Interviewer: How does an antibody grip a site where aromatic rings sit among charged and polar groups, spread over helix, strands and loops? The target is a bacterial lipoprotein, possibly one domain of it: MFTGVKVFSATKAKEREELGENVTRWLKSNSDLEIVDRVVCQSSDNEFHCYTLVLFYKHGKSEQAAPQS

The starting antibody Fv is: VH: EVQLLESGGGLVQPGGSLRLSCAASGFTVSSYVMSWVRQAPGKGLEWVSSISGRSGKTYYADSVKGRFTISRDNSKNTLYLQMNSLRAEDTAVYYCARARGYSDKPGFPMAVWGQGTTVTVSS VL: QAVLTQPASLSASPGASASLTCTLRSGISVGFYSIYWYQQKPGSPPQYLLRYEDDSFKQQGSGVPSRFSGSKDASANAGILLISGLQSEDEADYYCMILHDDGYVFGGGTKLTVL

Here is the predicted structure of the unmutated complex.
């Protein structure tokens, strides 16, 4: 089960060219999140071509105590 | 109760060496990302180094790479910072900090802090 | 150019709100970073306040009152710490932080004066 969602959209050519790098940057900035699924969608009309990436994640168990040694 | 207690600060000449210690209680240091953060007099916070929990992977700020080494001794539940080739700009209060939650990856905030130990690098 | 830029000082009246900004340098976008906030009072270590990614991921530090909240201003490329209902004990230094290039990066800090 997931507890959060991050959406990336790219509708301009420059945004589409940078999408992979930006997704990677977000993943590194939030490396404590567990990614549990993704969905990629594309939509187009006469003026726009939109890629949408949806990442589904669980919040880490940041409040959980570590096991005693 | 979770506590961090830094020690080993002092006065040292430029080019000298010093080892800081951070004794941990109430938790196991090898289960958390542990960090050193410093603050020069009248200045802001500067992250120095981290060591990941289980894997022991180390991370360093560019300003200290090659001169400082983070380590830990799990039998003593203690984090260390070995500082070599010290410079005047290394003068600061050095804080030990623990990540909020159990993780082998950075991304959890530094939520538990010690009171700091003072390092002065001066002729 | 510094990765994170904060104004050096800010003043506000008791009971009012203060909005502290943390601006990311050009070339990186606030939309791709969680923004962490810390409070530091004189003679004390920093204390973690909160983490803000977006409205679906907001995380308050232990014991931190709800009058502290985070947000982002994408047009200004900034994270924002909002402190409402200002009290005299809110007078402190405030630092933003991000995880960037496998390291933690702090802003320069803002001294908040309540008067």
């Amino acid at each position: 089960m997931f507890t959060g969602v991050k959406v990336f959209s790219a509708t301009k050519a420059k945004e589409r060219e940078e999408l992979g790098e930006n997704v990677t940057r977000w993943l590194k900035s939030n490396s404590d999140l567990e990614i549990v699924d993704r969905v990629v969608c594309q939509s187009s009309d006469n003026e726009f071509h939109c890629y949408t990436l949806v990442l589904f994640y669980k919040h880490g168990k940041s409040e959980q105590a570590a096991p005693q040694s | 109760e979770v506590q961090l207690l830094e020690s080993g600060g002092g006065l040292v000449q430029p080019g000298g060496s010093l080892r800081l210690s951070c004794a941990a209680s109430g938790f196991t240091v090898s289960s958390y990302v542990m960090s050193w953060v410093r603050q020069a007099p009248g200045k802001g916070l500067e992250w120095v180094s981290s060591i990941s929990g289980r894997s022991g992977k180390t991370y360093y700020a560019d300003s200290v790479k090659g001169r400082f080494t983070i380590s830990r001794d799990n039998s003593k539940n203690t984090l260390y910072l070995q500082m070599n080739s010290l410079r005047a700009e290394d003068t600061a209060v050095y804080y030990c900090a623990r990540a909020r939650g159990y993780s082998d990856k950075p991304g959890f905030p530094m939520a538990v802090w010690g009171q700091g130990t003072t390092v002065t690098v001066s002729s | 150019q510094a990765v994170l830029t904060q104004p050096a000082s800010l003043s506000a009246s008791p009971g009012a709100s203060a909005s502290l900004t943390c601006t990311l340098r050009s070339g990186i976008s606030v939309g791709f970073y969680s923004i962490y906030w810390y409070q530091q009072k004189p003679g004390s270590p920093p204390q973690y306040l909160l983490r803000y990614e977006d409205d679906s991921f907001k995380q308050q530090g232990s014991g931190v009152p709800s009058r502290f909240s985070g947000s982002k201003d994408a047009s200004a490329n900034a994270g924002i710490l909002l402190i409402s209902g200002l009290q005299s004990e809110d007078e402190a230094d405030y630092y933003c932080m991000i995880l960037h290039d496998d390291g933690y990066v702090f802003g320069g800090g803002t001294k908040l004066t309540v008067l």

Designer: It has to cover oily surface without stranding charges. All structures and binding effects here are computed, not measured, and may be mistaken. Binder residues carry HC or LC, for heavy or light chain, and are numbered sequentially along each. Unprefixed residues are the target's.

Interviewer: In the third heavy loop, HC P106 makes a backbone hydrogen bond to S31. What does HC P106L do?

Designer: Predicted affinity increases, and the edit stays. That bond persists, while a backbone bond to S29 passes from LC S34 to LC F32. Removing proline may relax the loop, but the contacts give no clear explanation.

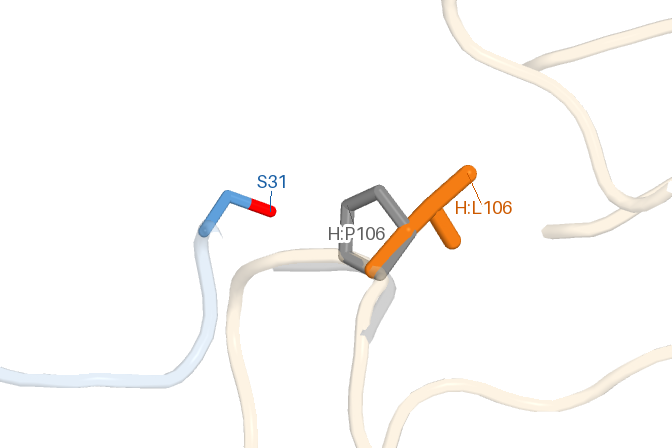
HC P106L beside S31, with the old side chain gray, the new one orange and target residues blue. Here and below, any dashes link polar atoms that lie close in one sampled model; only those that persist from model to model count as bonds in the text.

Interviewer: HC Y102 lies against S62, A65, A66 and P67, its backbone bonded to S62. And HC Y102F?

Designer: Predicted affinity is about level with the best design so far, so tyrosine remains. Phenylalanine only grazes K61, S62 and E63, suggesting that the earlier contacts contribute little.

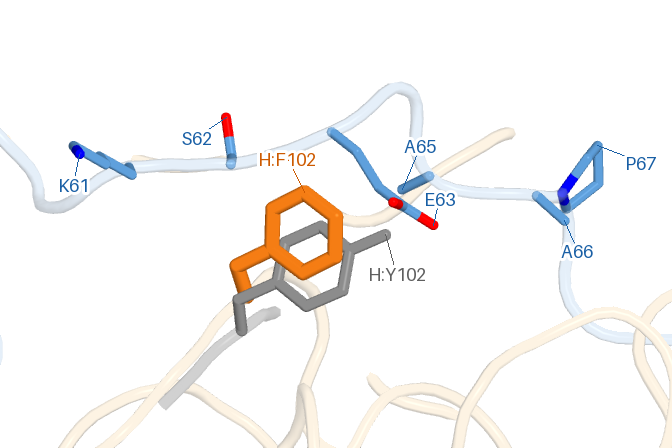
HC Y102F with K61, S62, E63, A65, A66 and P67.

Interviewer: In the second light loop, LC E53 forms a salt bridge with K6 and both touches and hydrogen-bonds to W26. What about LC E53L?

Designer: It increases predicted affinity and is carried forward. Leucine rests on W26 and N30, and HC F108 gains contact with H59 and E63. Nonpolar cover for the tryptophan may outweigh the loss of the salt bridge and several hydrogen bonds.

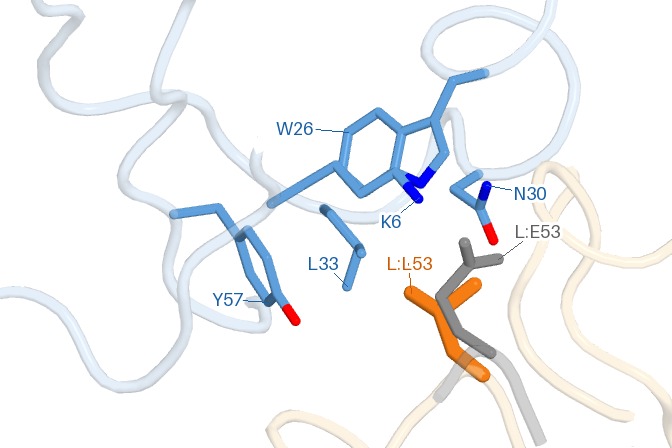
LC E53L with K6, W26, N30, L33 and Y57.

Interviewer: HC L106 bonds to S31, while LC Y33, in the first light loop, touches R25 and S29 and hydrogen-bonds to R25. Suppose HC L106P comes with LC Y33W?

Designer: Predicted affinity decreases sharply, and both are dropped. No reliable bound arrangement emerges. Proline undoes an earlier gain and tryptophan may crowd the helix, but their effects can't be separated.

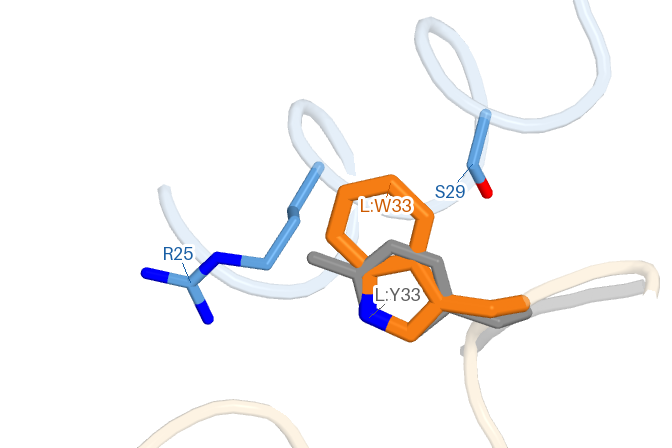
LC Y33W with R25 and S29.

Interviewer: LC F57, in the second light loop, contacts the target's L33, Y57 and H59. How does LC F57N fare?

Designer: There is a large decrease in predicted affinity, so phenylalanine stays. The variant's placement is uncertain, but a small polar amide probably cannot replace a ring on this largely hydrophobic patch.

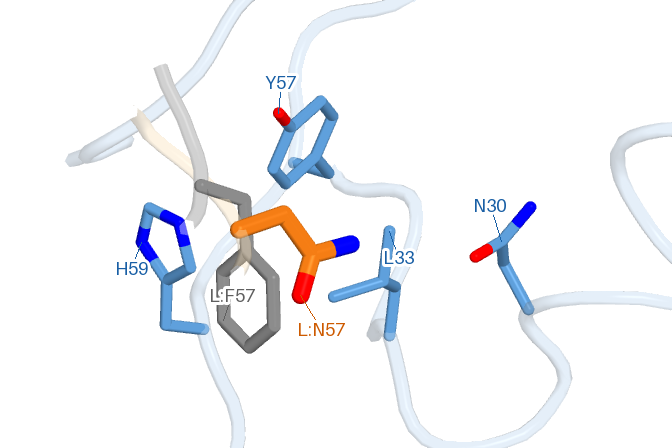
LC F57N with the target's N30, L33, Y57 and H59.

Interviewer: HC R100, in the third heavy loop, has a salt bridge to E63. What follows from HC R100H?

Designer: Predicted affinity hardly moves, and arginine is retained. Histidine just brushes E63 and Q64, while HC L106 gains a backbone bond to D32. The bridge seems dispensable.

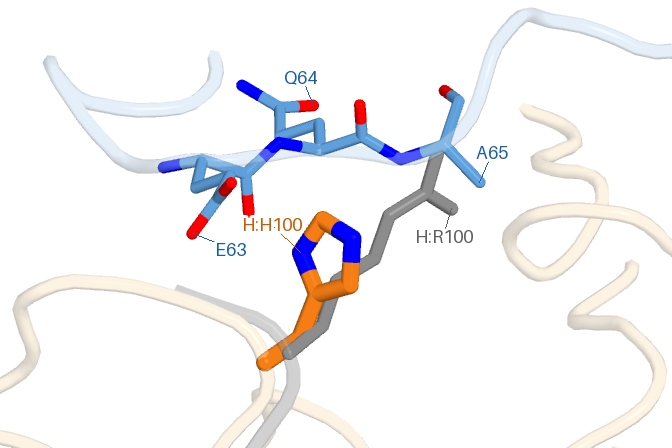
HC R100H with E63, Q64 and A65.

Interviewer: HC T28, in the first heavy loop, has no lasting target contact. What happens with HC T28Y?

Designer: Predicted affinity is essentially unchanged, so the edit is left out. Tyrosine reaches Q68 and S69 and bonds to the S69 backbone, while HC Y102 loses S62. The target's tail may be too mobile to reward contact.

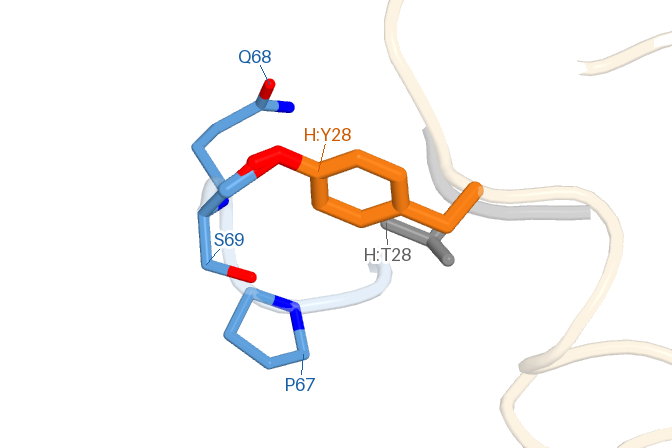
HC T28Y with P67, Q68 and S69.

Interviewer: HC G101 skims S62 and E63, and LC D102, in the third light loop, holds nothing steadily. What of HC G101L with LC D102Y?

Designer: Together they decrease predicted affinity, and neither is kept. Leucine meets S62 and tyrosine meets K28, but HC R100 loses its bridge, and HC Y102 loses its S62 bond and P67 contact. The heavy loop may be displaced, though either edit could be responsible.

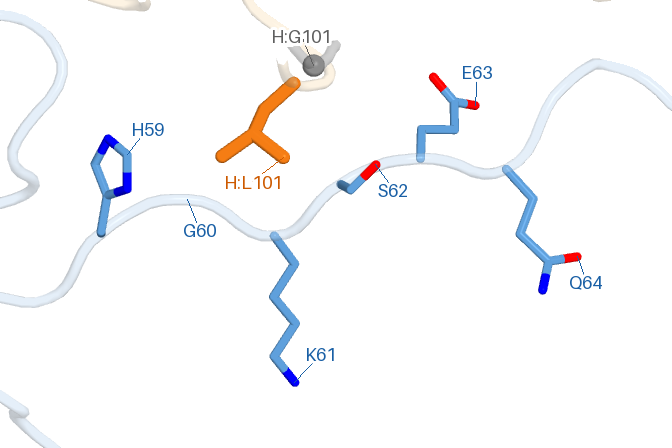
HC G101L with the target stretch from H59 to Q64.

Interviewer: And HC G101V alone, at that same glycine near S62 and E63?

Designer: Predicted affinity decreases steeply, so glycine stays. Valine touches E63, which HC F108 no longer does, and HC Y102 loses its S62 bond. Both variants at this position suggest that the loop needs glycine's small size or backbone freedom.

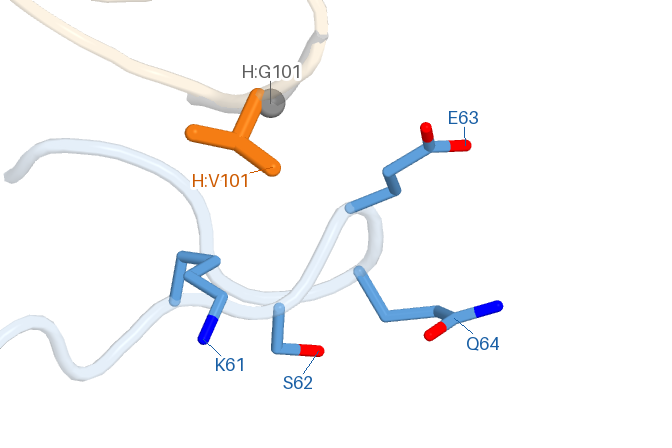
HC G101V with K61, S62, E63 and Q64.

Interviewer: HC G26, in the first heavy loop, only just reaches Q68. What does HC G26D do?

Designer: It leaves predicted affinity about the same and isn't adopted. Aspartate finds no steady partner, and the HC R100 bridge and HC Y102 contacts with S62 disappear. Those links alone therefore seem unlikely to explain the HC G101 results.

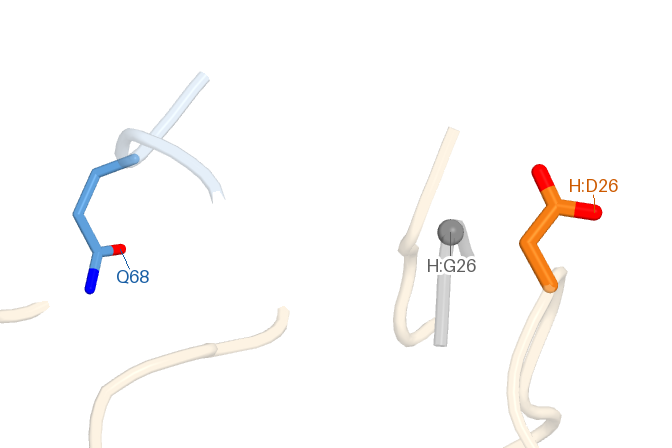
HC G26D with Q68.

Interviewer: LC F32, in the first light loop, sits against F8, N22, R25 and W26, with a backbone bond to N30. How about LC F32Y?

Designer: No appreciable change in predicted affinity, so phenylalanine remains. Tyrosine keeps all but the R25 contact and adds a hydrogen bond to N22, which may merely repay the cost of taking its hydroxyl out of water.

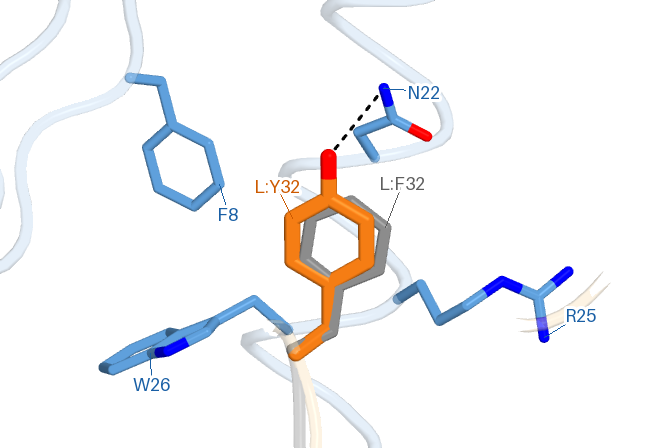
LC F32Y with F8, N22, R25 and W26.

Interviewer: In the third heavy loop, HC K105 grazes S31, and HC F108 contacts D32, H59 and E63. What comes of HC K105H plus HC F108P?

Designer: Predicted affinity decreases greatly, and the pair is discarded. Histidine rests on S31, proline keeps only D32, and LC L53 loses W26. Proline might distort the loop and shift the interface, but this variant doesn't isolate it.

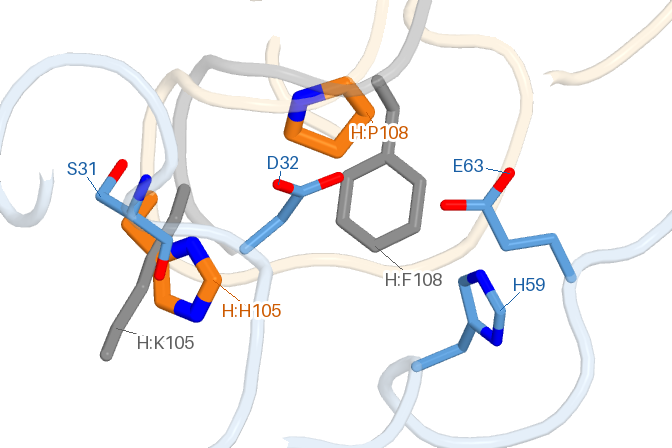
HC K105H and HC F108P with S31, D32, H59 and E63.

Interviewer: HC L106 has its backbone bond to S31, and LC S56, in the second light loop, lightly touches T3, G4, V5 and Y57. What about HC L106Y with LC S56Y?

Designer: The decrease in predicted affinity is large, and neither goes forward. With no dependable model of the complex, crowding by one or both rings is only a guess.

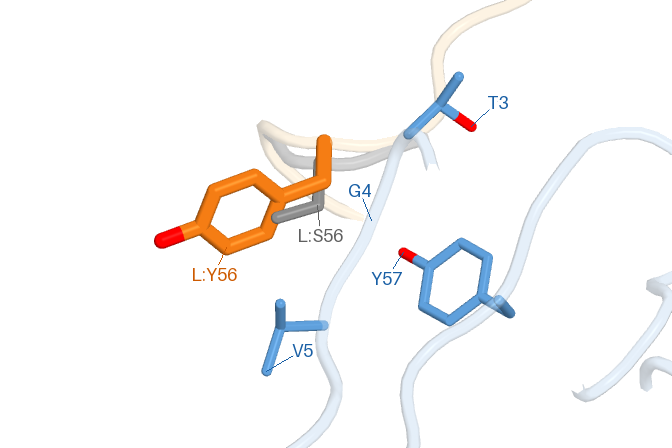
LC S56Y with the target's T3, G4, V5 and Y57.

Interviewer: HC F108 lies against D32, H59 and E63, while LC G31, in the first light loop, brushes K6 and W26. What do HC F108H and LC G31E do together?

Designer: Predicted affinity increases, making this the best design so far. Histidine keeps only D32, and glutamate forms a salt bridge with K6. HC L106 also bonds to the D32 backbone, and LC S56 to the V5 backbone. Giving K6 an acidic partner again plausibly helps, though neither edit can be credited alone.

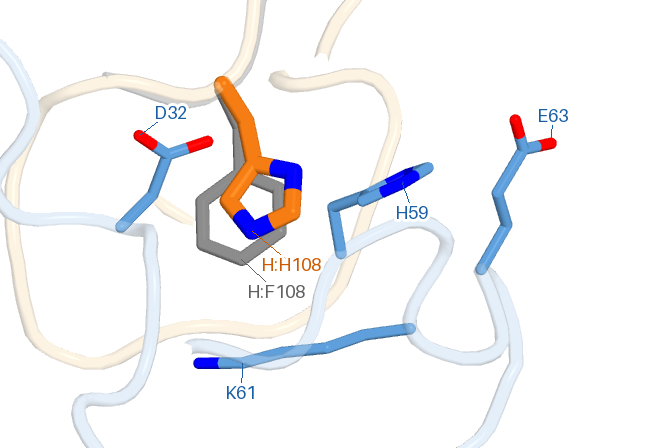
HC F108H with D32, H59, K61 and E63.

Interviewer: The framework residue LC R51 forms a salt bridge with D32. How does LC R51Y compare?

Designer: It decreases predicted affinity sharply, so arginine stays. The bound geometry is unresolved, but neutral tyrosine would presumably leave the charge on D32 unbalanced.

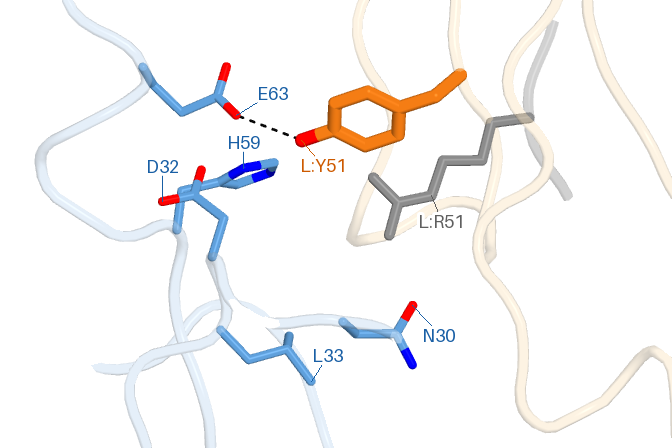
LC R51Y with N30, D32, L33, H59 and E63.

Interviewer: Which design ranks highest overall?

Designer: The one carrying HC P106L, HC F108H, LC G31E and LC E53L, with predicted affinity far above the start and a confidently modelled interface: VH: EVQLLESGGGLVQPGGSLRLSCAASGFTVSSYVMSWVRQAPGKGLEWVSSISGRSGKTYYADSVKGRFTISRDNSKNTLYLQMNSLRAEDTAVYYCARARGYSDKLGHPMAVWGQGTTVTVSS VL: QAVLTQPASLSASPGASASLTCTLRSGISVEFYSIYWYQQKPGSPPQYLLRYLDDSFKQQGSGVPSRFSGSKDASANAGILLISGLQSEDEADYYCMILHDDGYVFGGGTKLTVL

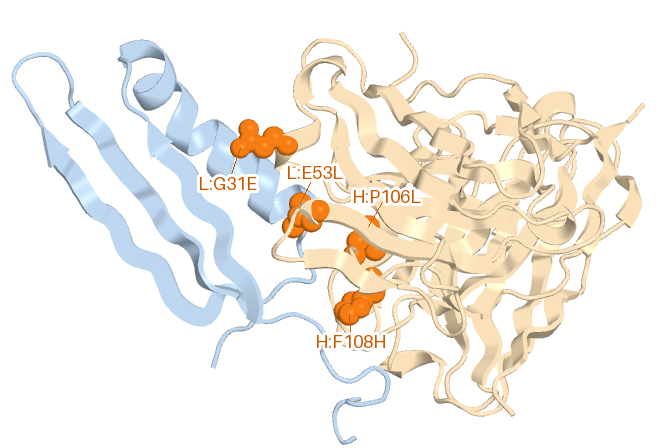
The final complex, with the target pale blue, the binder pale orange and side chains that differ from the start as orange spheres.

Interviewer: So what does this target want from a binder?

Designer: The predictions favor nonpolar light-chain contacts flanked by matched charges. That means leucine at LC 53 against W26, an aromatic ring at LC 32 over F8 and W26, and phenylalanine at LC 57 against L33, Y57 and H59. Arginine at LC 51 suits D32, and glutamate at LC 31 pairs with K6, though it is seen only alongside histidine at HC 108.

In the third heavy loop, they favor glycine at HC 101 and leucine over proline at HC 106, whose backbone bonds to S31 and D32. They disfavor adding bulk at HC 101, removing the LC 57 ring or replacing the LC 51 charge with tyrosine. Proline at HC 108 and bulkier aromatics at HC 106, LC 33 or LC 56 are suspect, but only from paired edits. Extra contacts with the target's tail bring little predicted benefit.